The binder covered a surface of an Sm domain-containing protein made up mostly of strands, together with neighbouring loops and a short helical stretch. The starting design, a 63-residue minibinder, laid a helix and a strand against this surface.

Target sequence: MVSSLVTEPLDLIRLSLDEQVFVKCRGNRELKGTLYAYDPHMNMVLGNVEETYYEEESKSNTQNSEKKLKKRRIEMLFLRGDLIILVKPAVKLGKST

Starting binder sequence: SFAEILKEIEKMPKGNPKKAIALLAKLLRIAAESNDGSVSTEKVKKVVSVLRKKGFKVELLDQ

In silico complex, binder last:
């Protein structure tokens, strides 16, 4: 009785309810947080979000192709689906020690 | 309804993020039923504003 086959993008998102997800957004913005709700337009409510934002800075002594990384924590986030490029589970690698 | 969500937030005691998150999720559901499945930015901004006044740290990312 194995019916967990993912055949549509919304099915992947539905399987991620109450799980951590990784969301890449337009504007060099990445979000990692718990998915609490979504709709057919991929609007989402995320919680305990860590926002990683990449900004190109040429004033500092940047090395090769460098981007300034900024991180923020957001307790609750309403995310418009129009901004989403990619959604995937935030797979844990066994960092349990 | 949208008006009911706003009243629920104003009644809600401070400091329970799970209830606040549930109300945000309810907003998504109501918008999907009443619009063409799209949530209005203005309605979301209103809910976020009221939640912030209740002391919740909430953000809206729409551009």
């Amino acid at each position: 009785m194995v019916s967990s086959l993912v055949t549509e993008p919304l099915d992947l998102i539905r399987l991620s309810l109450d799980e951590q997800v990784f969301v890449k957004c337009r504007g060099n913005r990445e979000l990692k947080g718990t998915l609490y709700a979504y709709d057919p337009h991929m609007n989402m409510v995320l919680g305990n979000v860590e926002e990683t934002y990449y900004e190109e800075e040429s004033k500092s002594n940047t090395q090769n192709s460098e981007k300034k990384l900024k991180k923020r924590r957001i307790e609750m986030l309403f995310l418009r689906g129009d901004l989403i490029i990619l959604v995937k589970p935030a797979v844990k690698l066994g960092k349990s020690t | 309804s949208f008006a009911e969500i706003l009243k629920e937030i104003e009644k809600m005691p401070k400091g329970n993020p799970k209830k606040a998150i549930a109300l945000l999720a309810k907003l998504l559901r109501i918008a999907a039923e009443s619009n063409d499945g799209s949530v209005s930015t203005e309605k979301v901004k209103k809910v976020v504003s009221v939640l912030r006044k209740k002391g919740f740290k909430v953000e809206l990312l729409d551009q």

All structures were predicted, and every binding outcome was computed from them rather than measured. Each step was compared with the reference, the best design up to that point, which was initially the starting design. Numbered positions belong to the binder, while residues named by letter and number, such as F78, belong to the target.

## Step 1

The mutations were I to V at position 21, L to E at 28 and L to A at 61. In the second helix, the isoleucine had touched Y36 and M76, and leucine 28 a patch including A37, Y38, V45 and F78. Leucine 61, on the strand, had rested against R29, L79 and L83. Predicted binding was far weaker, and no reliable pose emerged. Shrinking two hydrophobic side chains while charging a third probably undermined the packing.

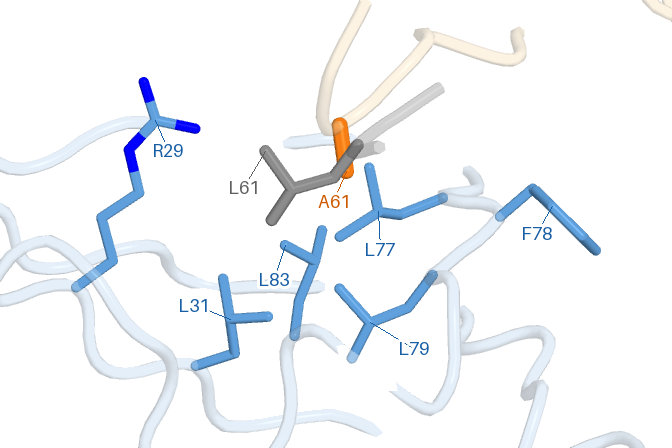
L to A at position 61 near target R29, L79 and L83, with the old side chain gray, the new one orange and target residues blue. In every panel, a dashed line is a polar contact in that particular model; the text follows the consensus of the predictions, so the two can differ.

## Step 2

This step combined L to Y at position 24, D to T at 36 and E to D at 59. The leucine had contacted V45 and M76, while the loop aspartate had no lasting partner. The glutamate had touched I74, its backbone pairing with M76 and F78. The variant came out far behind in the prediction and could not be placed confidently. Tyrosine may have crowded the helix face, or aspartate, a poor strand former, may have loosened the pairing.

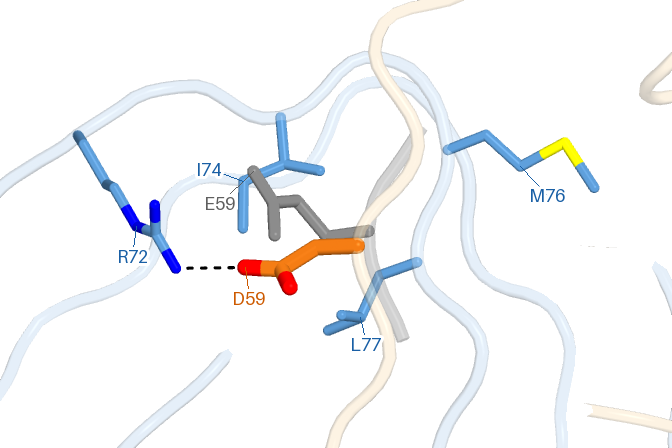
E to D at position 59, with target R72, I74, M76 and L77.

## Step 3

Two strand residues were replaced, E to K at position 59, beside I74, and L to K at 61, beside R29, L79 and L83. The calculation strongly disfavored the pair and gave no dependable complex. Positive charges near R29 and R72 were plausibly repelled, and lysine was a poor substitute for leucine among hydrophobic neighbours.

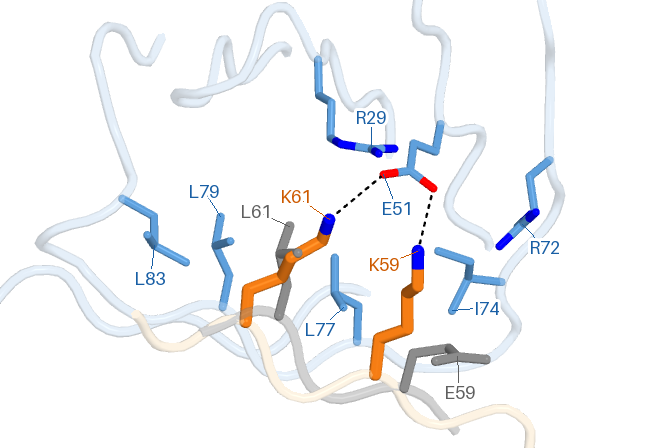
L to K at position 61 and E to K at 59, with target R29, R72, I74 and L79.

## Step 4

The mutations were L to M at position 28, V to P at 39 and D to N at 62. The leucine had covered the patch around F78, the loop valine had touched F78 and hydrogen-bonded to R80 through its backbone, and the aspartate had rested on R80. Predicted binding was essentially unchanged, and the reference stayed. These contacts all survived, and methionine also reached D39, suggesting that a flexible hydrophobic side chain could stand in for leucine.

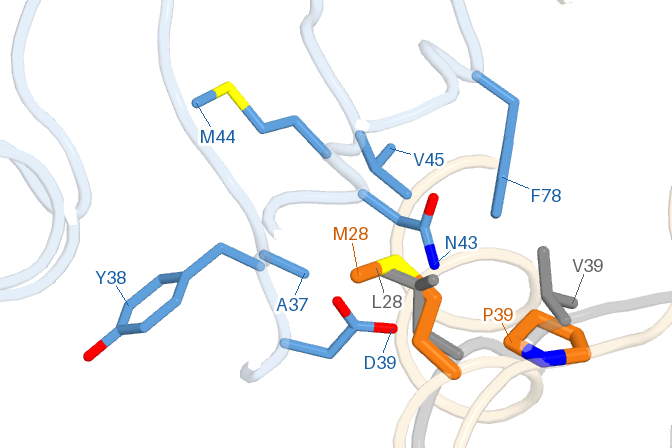
L to M at position 28 and V to P at 39, with target Y38, D39, V45 and F78.

## Step 5

L to K at position 28, on the same patch, accompanied K to Y at 57 and V to Y at 58. The backbone of lysine 57 had bonded to E75 and M76, and the valine had leaned on M76. The design scored far below the reference, with no trustworthy pose. A buried charge at 28 or excess bulk at 58 could have been responsible.

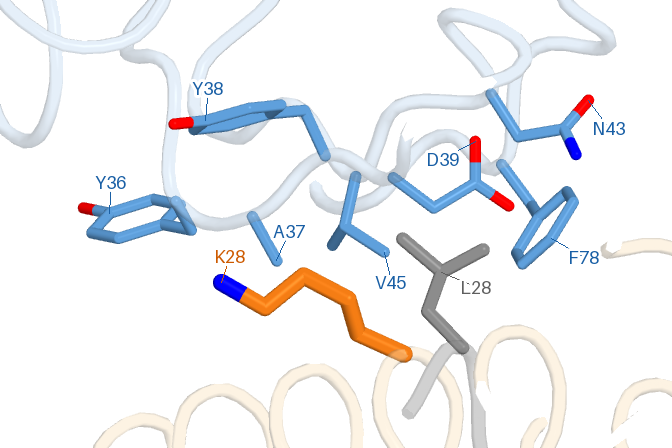
L to K at position 28, laid onto the earlier design's pose, with target A37, Y38, V45 and F78.

## Step 6

The mutations were I to N at position 21 and V to A at 58. Both original residues had contacted M76, and the isoleucine also Y36. Predicted binding was reduced, and the placement was uncertain. One polar and one smaller side chain probably left M76 with less hydrophobic cover.

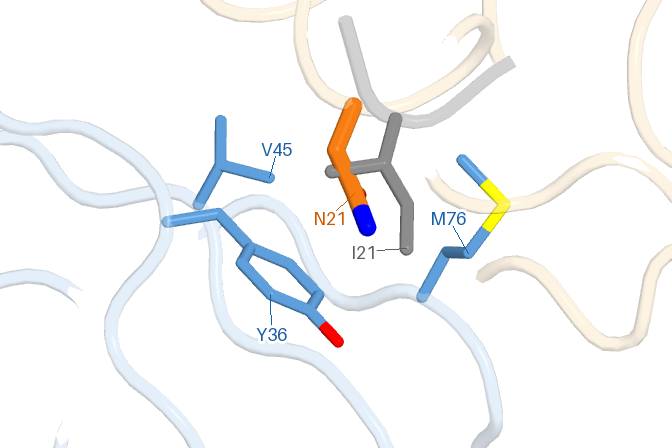
I to N at position 21, with target Y36, V45 and M76.

## Step 7

This step introduced A to K at position 20, L to Y at 28 and S to L at 38. The alanine had touched M76, the leucine had covered the F78 patch, and the loop serine had grazed H41 and R80. The variant fell far behind in the prediction and lacked a convincing pose. All three replacements were larger, so crowding was a plausible cause.

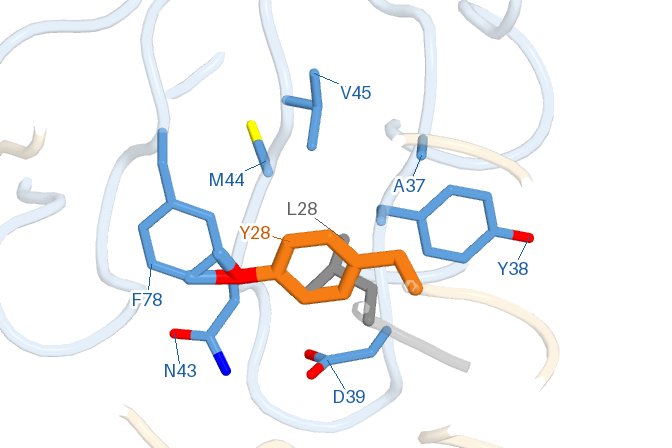
L to Y at position 28, with target Y38, N43, V45 and F78.

## Step 8

S to P at position 40, in a loop, was paired with E to D at 42, in the third helix. Neither original residue had a persistent target contact. The design scored about level with the reference, which was retained. The replacements also stayed clear of the target, which likely explained the tolerance.

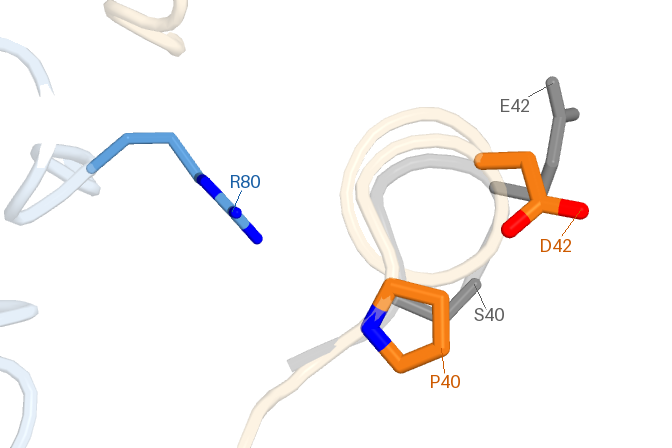
S to P at position 40 and E to D at 42, with target R80.

## Step 9

The mutations were A to E at position 20, V to N at 39 and V to M at 58. The alanine and valine 58 had touched M76, while valine 39 had contacted F78 and R80. Predicted binding was much weaker, and no pose was credible. Polar groups beside M76 and F78 may have been costly, as may the longer side chain at 58.

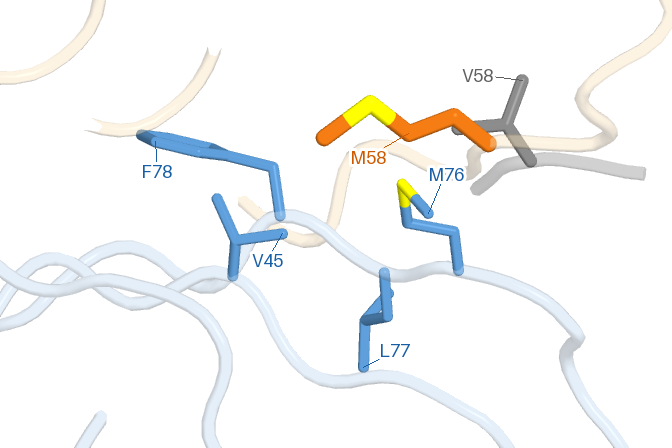
V to M at position 58, with target V45, M76, L77 and F78.

## Step 10

Three loop mutations were made: D to G at position 36, G to A at 37 and K to S at 57. The aspartate had no regular partner, the glycine backbone had bonded to H41, and the lysine backbone to E75 and M76. The calculation favored this design, which became the reference.

Glycine 36 now bonded to H41 through its backbone, as did serine 38, while alanine 37 only brushed it. Serine 57 kept the M76 bond and rested against E75, and leucine 28 reached D39. Glycine's flexibility may have let the loop settle around H41, although no mutation was tested alone.

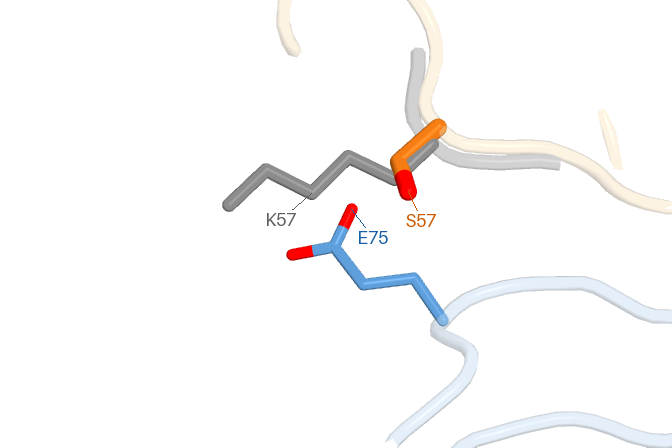
K to S at position 57, with target E75.

## Step 11

The mutations were F to I at position 56, L to I at 60 and Q to N at 63. The original residues had, respectively, contacted M76, contacted F78 and grazed L83. Predicted binding improved, and all three were carried forward.

Isoleucine 56 still touched M76 and asparagine 63 still grazed L83, but isoleucine 60 only skimmed L77 and F78, and valine 39 lost F78. The contacts did not explain the gain, though isoleucine's preference for strands may have contributed.

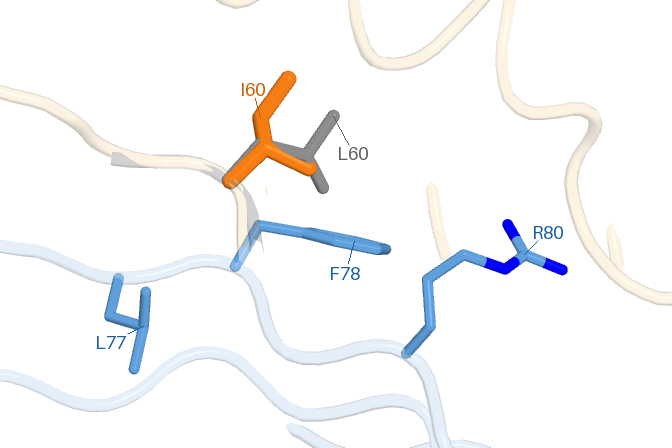
L to I at position 60, with target L77, F78 and R80.

## Step 12

A to L at position 37 joined S to A at 57 and E to I at 59. The alanine had brushed H41, and the serine had contacted E75 and bonded to M76. In this reference the glutamate formed a salt bridge with R72, besides touching I74 and pairing with the target strand. The variant scored far below the reference.

Isoleucine 59 kept the pairing and touched I74 and L77, but the salt bridge was gone. Position 57 lost its M76 bond, and leucine 37 found no stable partner. These losses apparently outweighed new contacts from leucine 61 to L31 and L77.

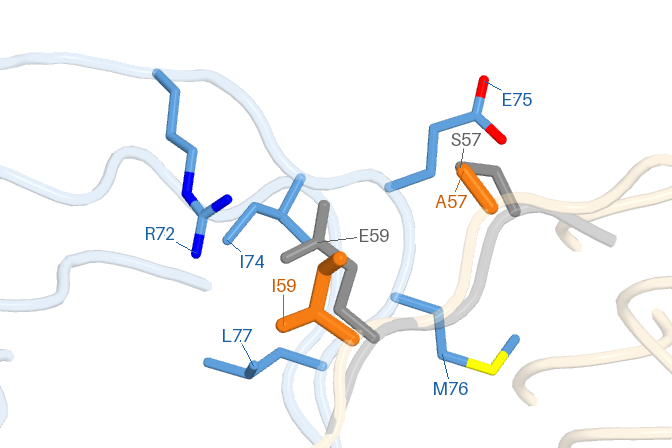
E to I at position 59 and S to A at 57, with target R72, I74, E75 and M76.

## Step 13

The mutations were A to E at position 32, where the helix met P40, and I to Y at 60, which had skimmed L77 and F78. The calculation showed no clear preference, so neither was kept. Glutamate still touched P40, tyrosine lay against F78 and R80, and valine 39 regained F78. The added contacts brought no evident net benefit.

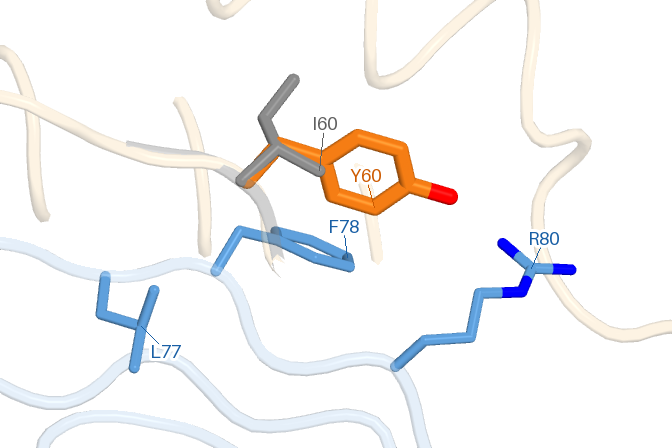
I to Y at position 60, with target L77, F78 and R80.

## Step 14

This step combined L to Q at position 24, A to W at 25 and L to F at 61. Leucine 24 had contacted V45 and M76, the alanine had grazed A37, and leucine 61 had sat against R29, L79 and L83. Predicted binding dropped sharply, leaving no reliable pose. The aromatic rings may not have fitted, and glutamine placed a polar group against hydrophobic residues.

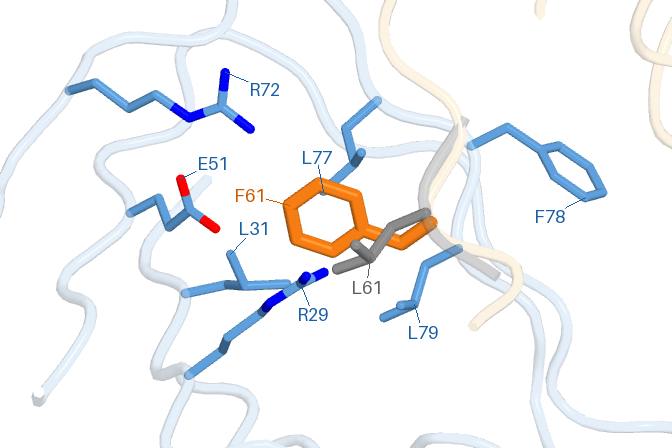
L to F at position 61, with target R29, L31, L77 and L79.

## Step 15

The helix received A to L at position 25, which had grazed A37, and L to T at 28, which had touched A37, Y38, D39, N43 and F78. The design came out behind in the prediction. Leucine 25 packed against A37, but threonine reached only D39 and F78, and leucine 24 lost M76. The shorter, more polar threonine probably left the patch underfilled.

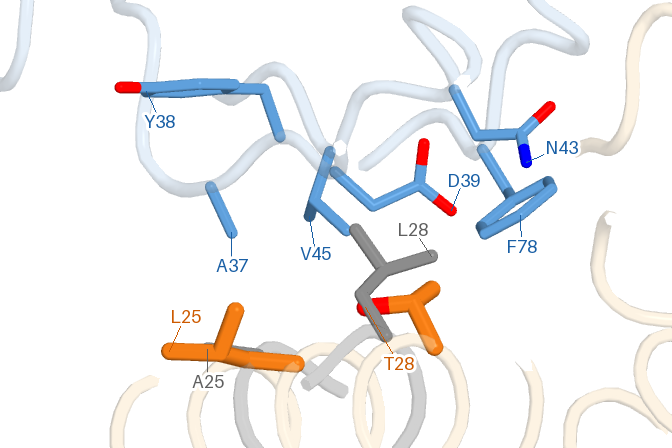
L to T at position 28 and A to L at 25, with target A37, Y38, D39 and F78.

## Step 16

The mutations were V to L at position 44, facing F78 from the third helix, and S to Y at 57, which had touched E75 and bonded to M76. Predicted binding was stronger, and this design became the reference.

Leucine kept the F78 contact, valine 39 regained it, and glutamate 59 reached L77. Tyrosine only brushed M76, and positions 20 and 24 lost that residue. Fuller packing around F78 may have outweighed these losses, but the two mutations were not separated.

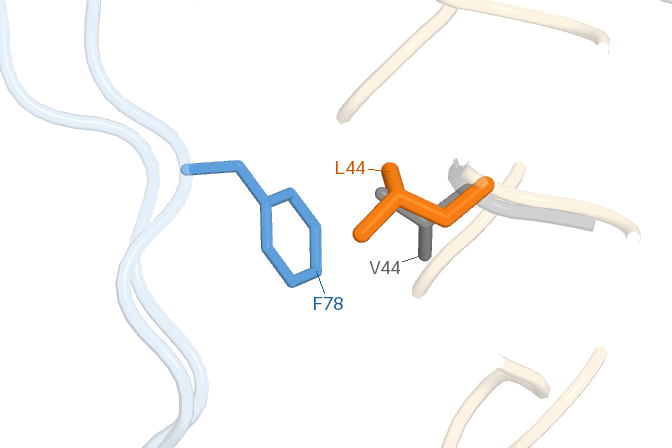
V to L at position 44, with target F78.

## Step 17

I to Y at position 60, which had skimmed L77 and F78, was combined with D to N at 62, which had rested on R80. The result was heavily disfavored by the calculation.

Tyrosine contacted F78, while asparagine only grazed R80. The helix gained some packing, but serine 38 lost its bonds to H41 and N43, and leucine 61 its backbone bond to F78. Both mutations had been tolerated in earlier variants, so their combination, or the changed reference, probably disturbed the fit.

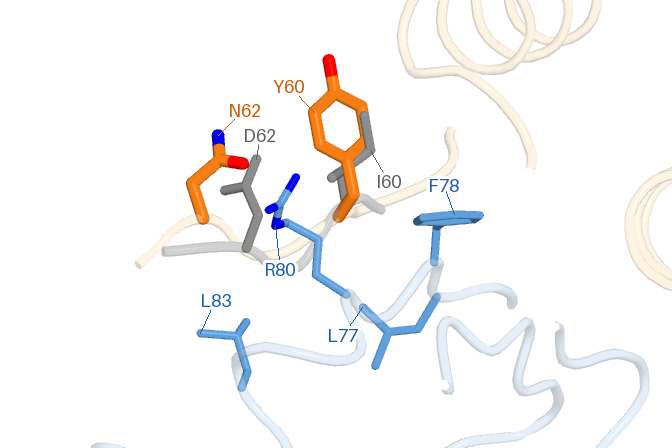
I to Y at position 60 and D to N at 62, with target L77, F78, R80 and L83.

## Step 18

The mutations were L to M at position 28, V to I at 58 and D to N at 62. The leucine had touched A37, Y38, D39 and F78, the valine M76 and L77, and the aspartate R80. Predicted binding was about the same, and the reference stood. The replacements preserved these contacts, with methionine adding N43, while isoleucine 56 lost M76. The side chains were probably similar enough to serve the same roles.

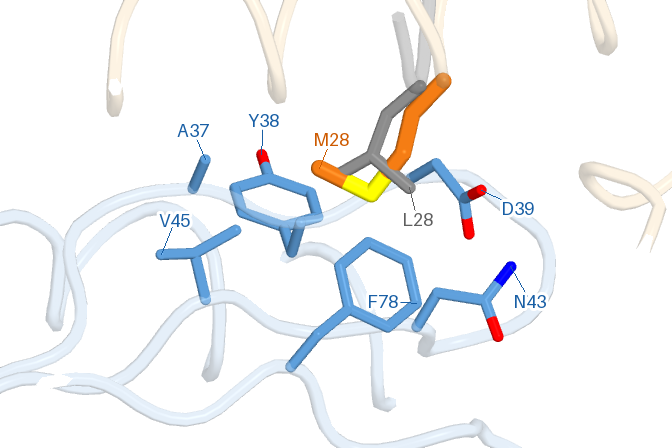
L to M at position 28, with target A37, Y38, D39, N43 and F78.

## The overall best design

The design from step 16 was the best overall, scoring far above the start with a confidently predicted interface. It carried D to G at position 36, G to A at 37, V to L at 44, F to I at 56, K to Y at 57, L to I at 60 and Q to N at 63.

Final binder sequence: SFAEILKEIEKMPKGNPKKAIALLAKLLRIAAESNGASVSTEKLKKVVSVLRKKGIYVEILDN

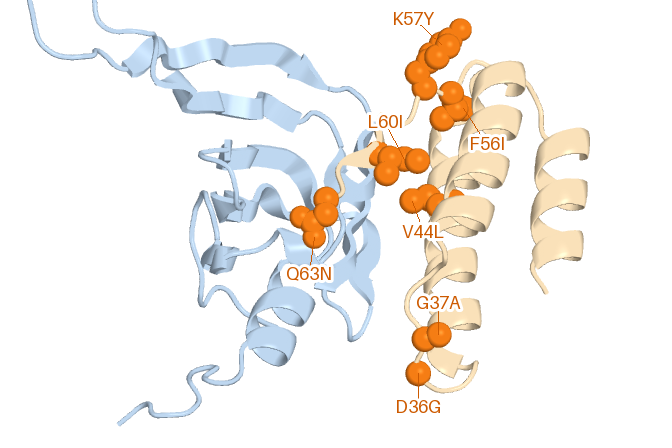
The whole final complex, with the target pale blue, the binder pale orange and side chains that differ from the start as orange spheres.

## What the predictions favored

The predictions favored a binder strand whose backbone paired with M76, F78 and R80. Along it, they favored glutamate at position 59, within reach of R72, and leucine at 61, against R29, L79 and L83. Medium-sized hydrophobic side chains suited the adjoining surface: isoleucine at 21, leucine at 24, leucine or methionine at 28, leucine at 44, isoleucine at 56, and valine or isoleucine at 58. Small residues at 36 to 38 accompanied hydrogen bonding to H41, while positions 40 and 42 tolerated change.

The calculation disfavored variants with charged, polar or aromatic replacements at 24, 28 or 61, long charged residues at 20, smaller residues at 21, or any tested substitute for glutamate 59. It also disfavored tyrosine 60 together with asparagine 62. Because mutations were always made in groups, these preferences for individual positions remained inferences.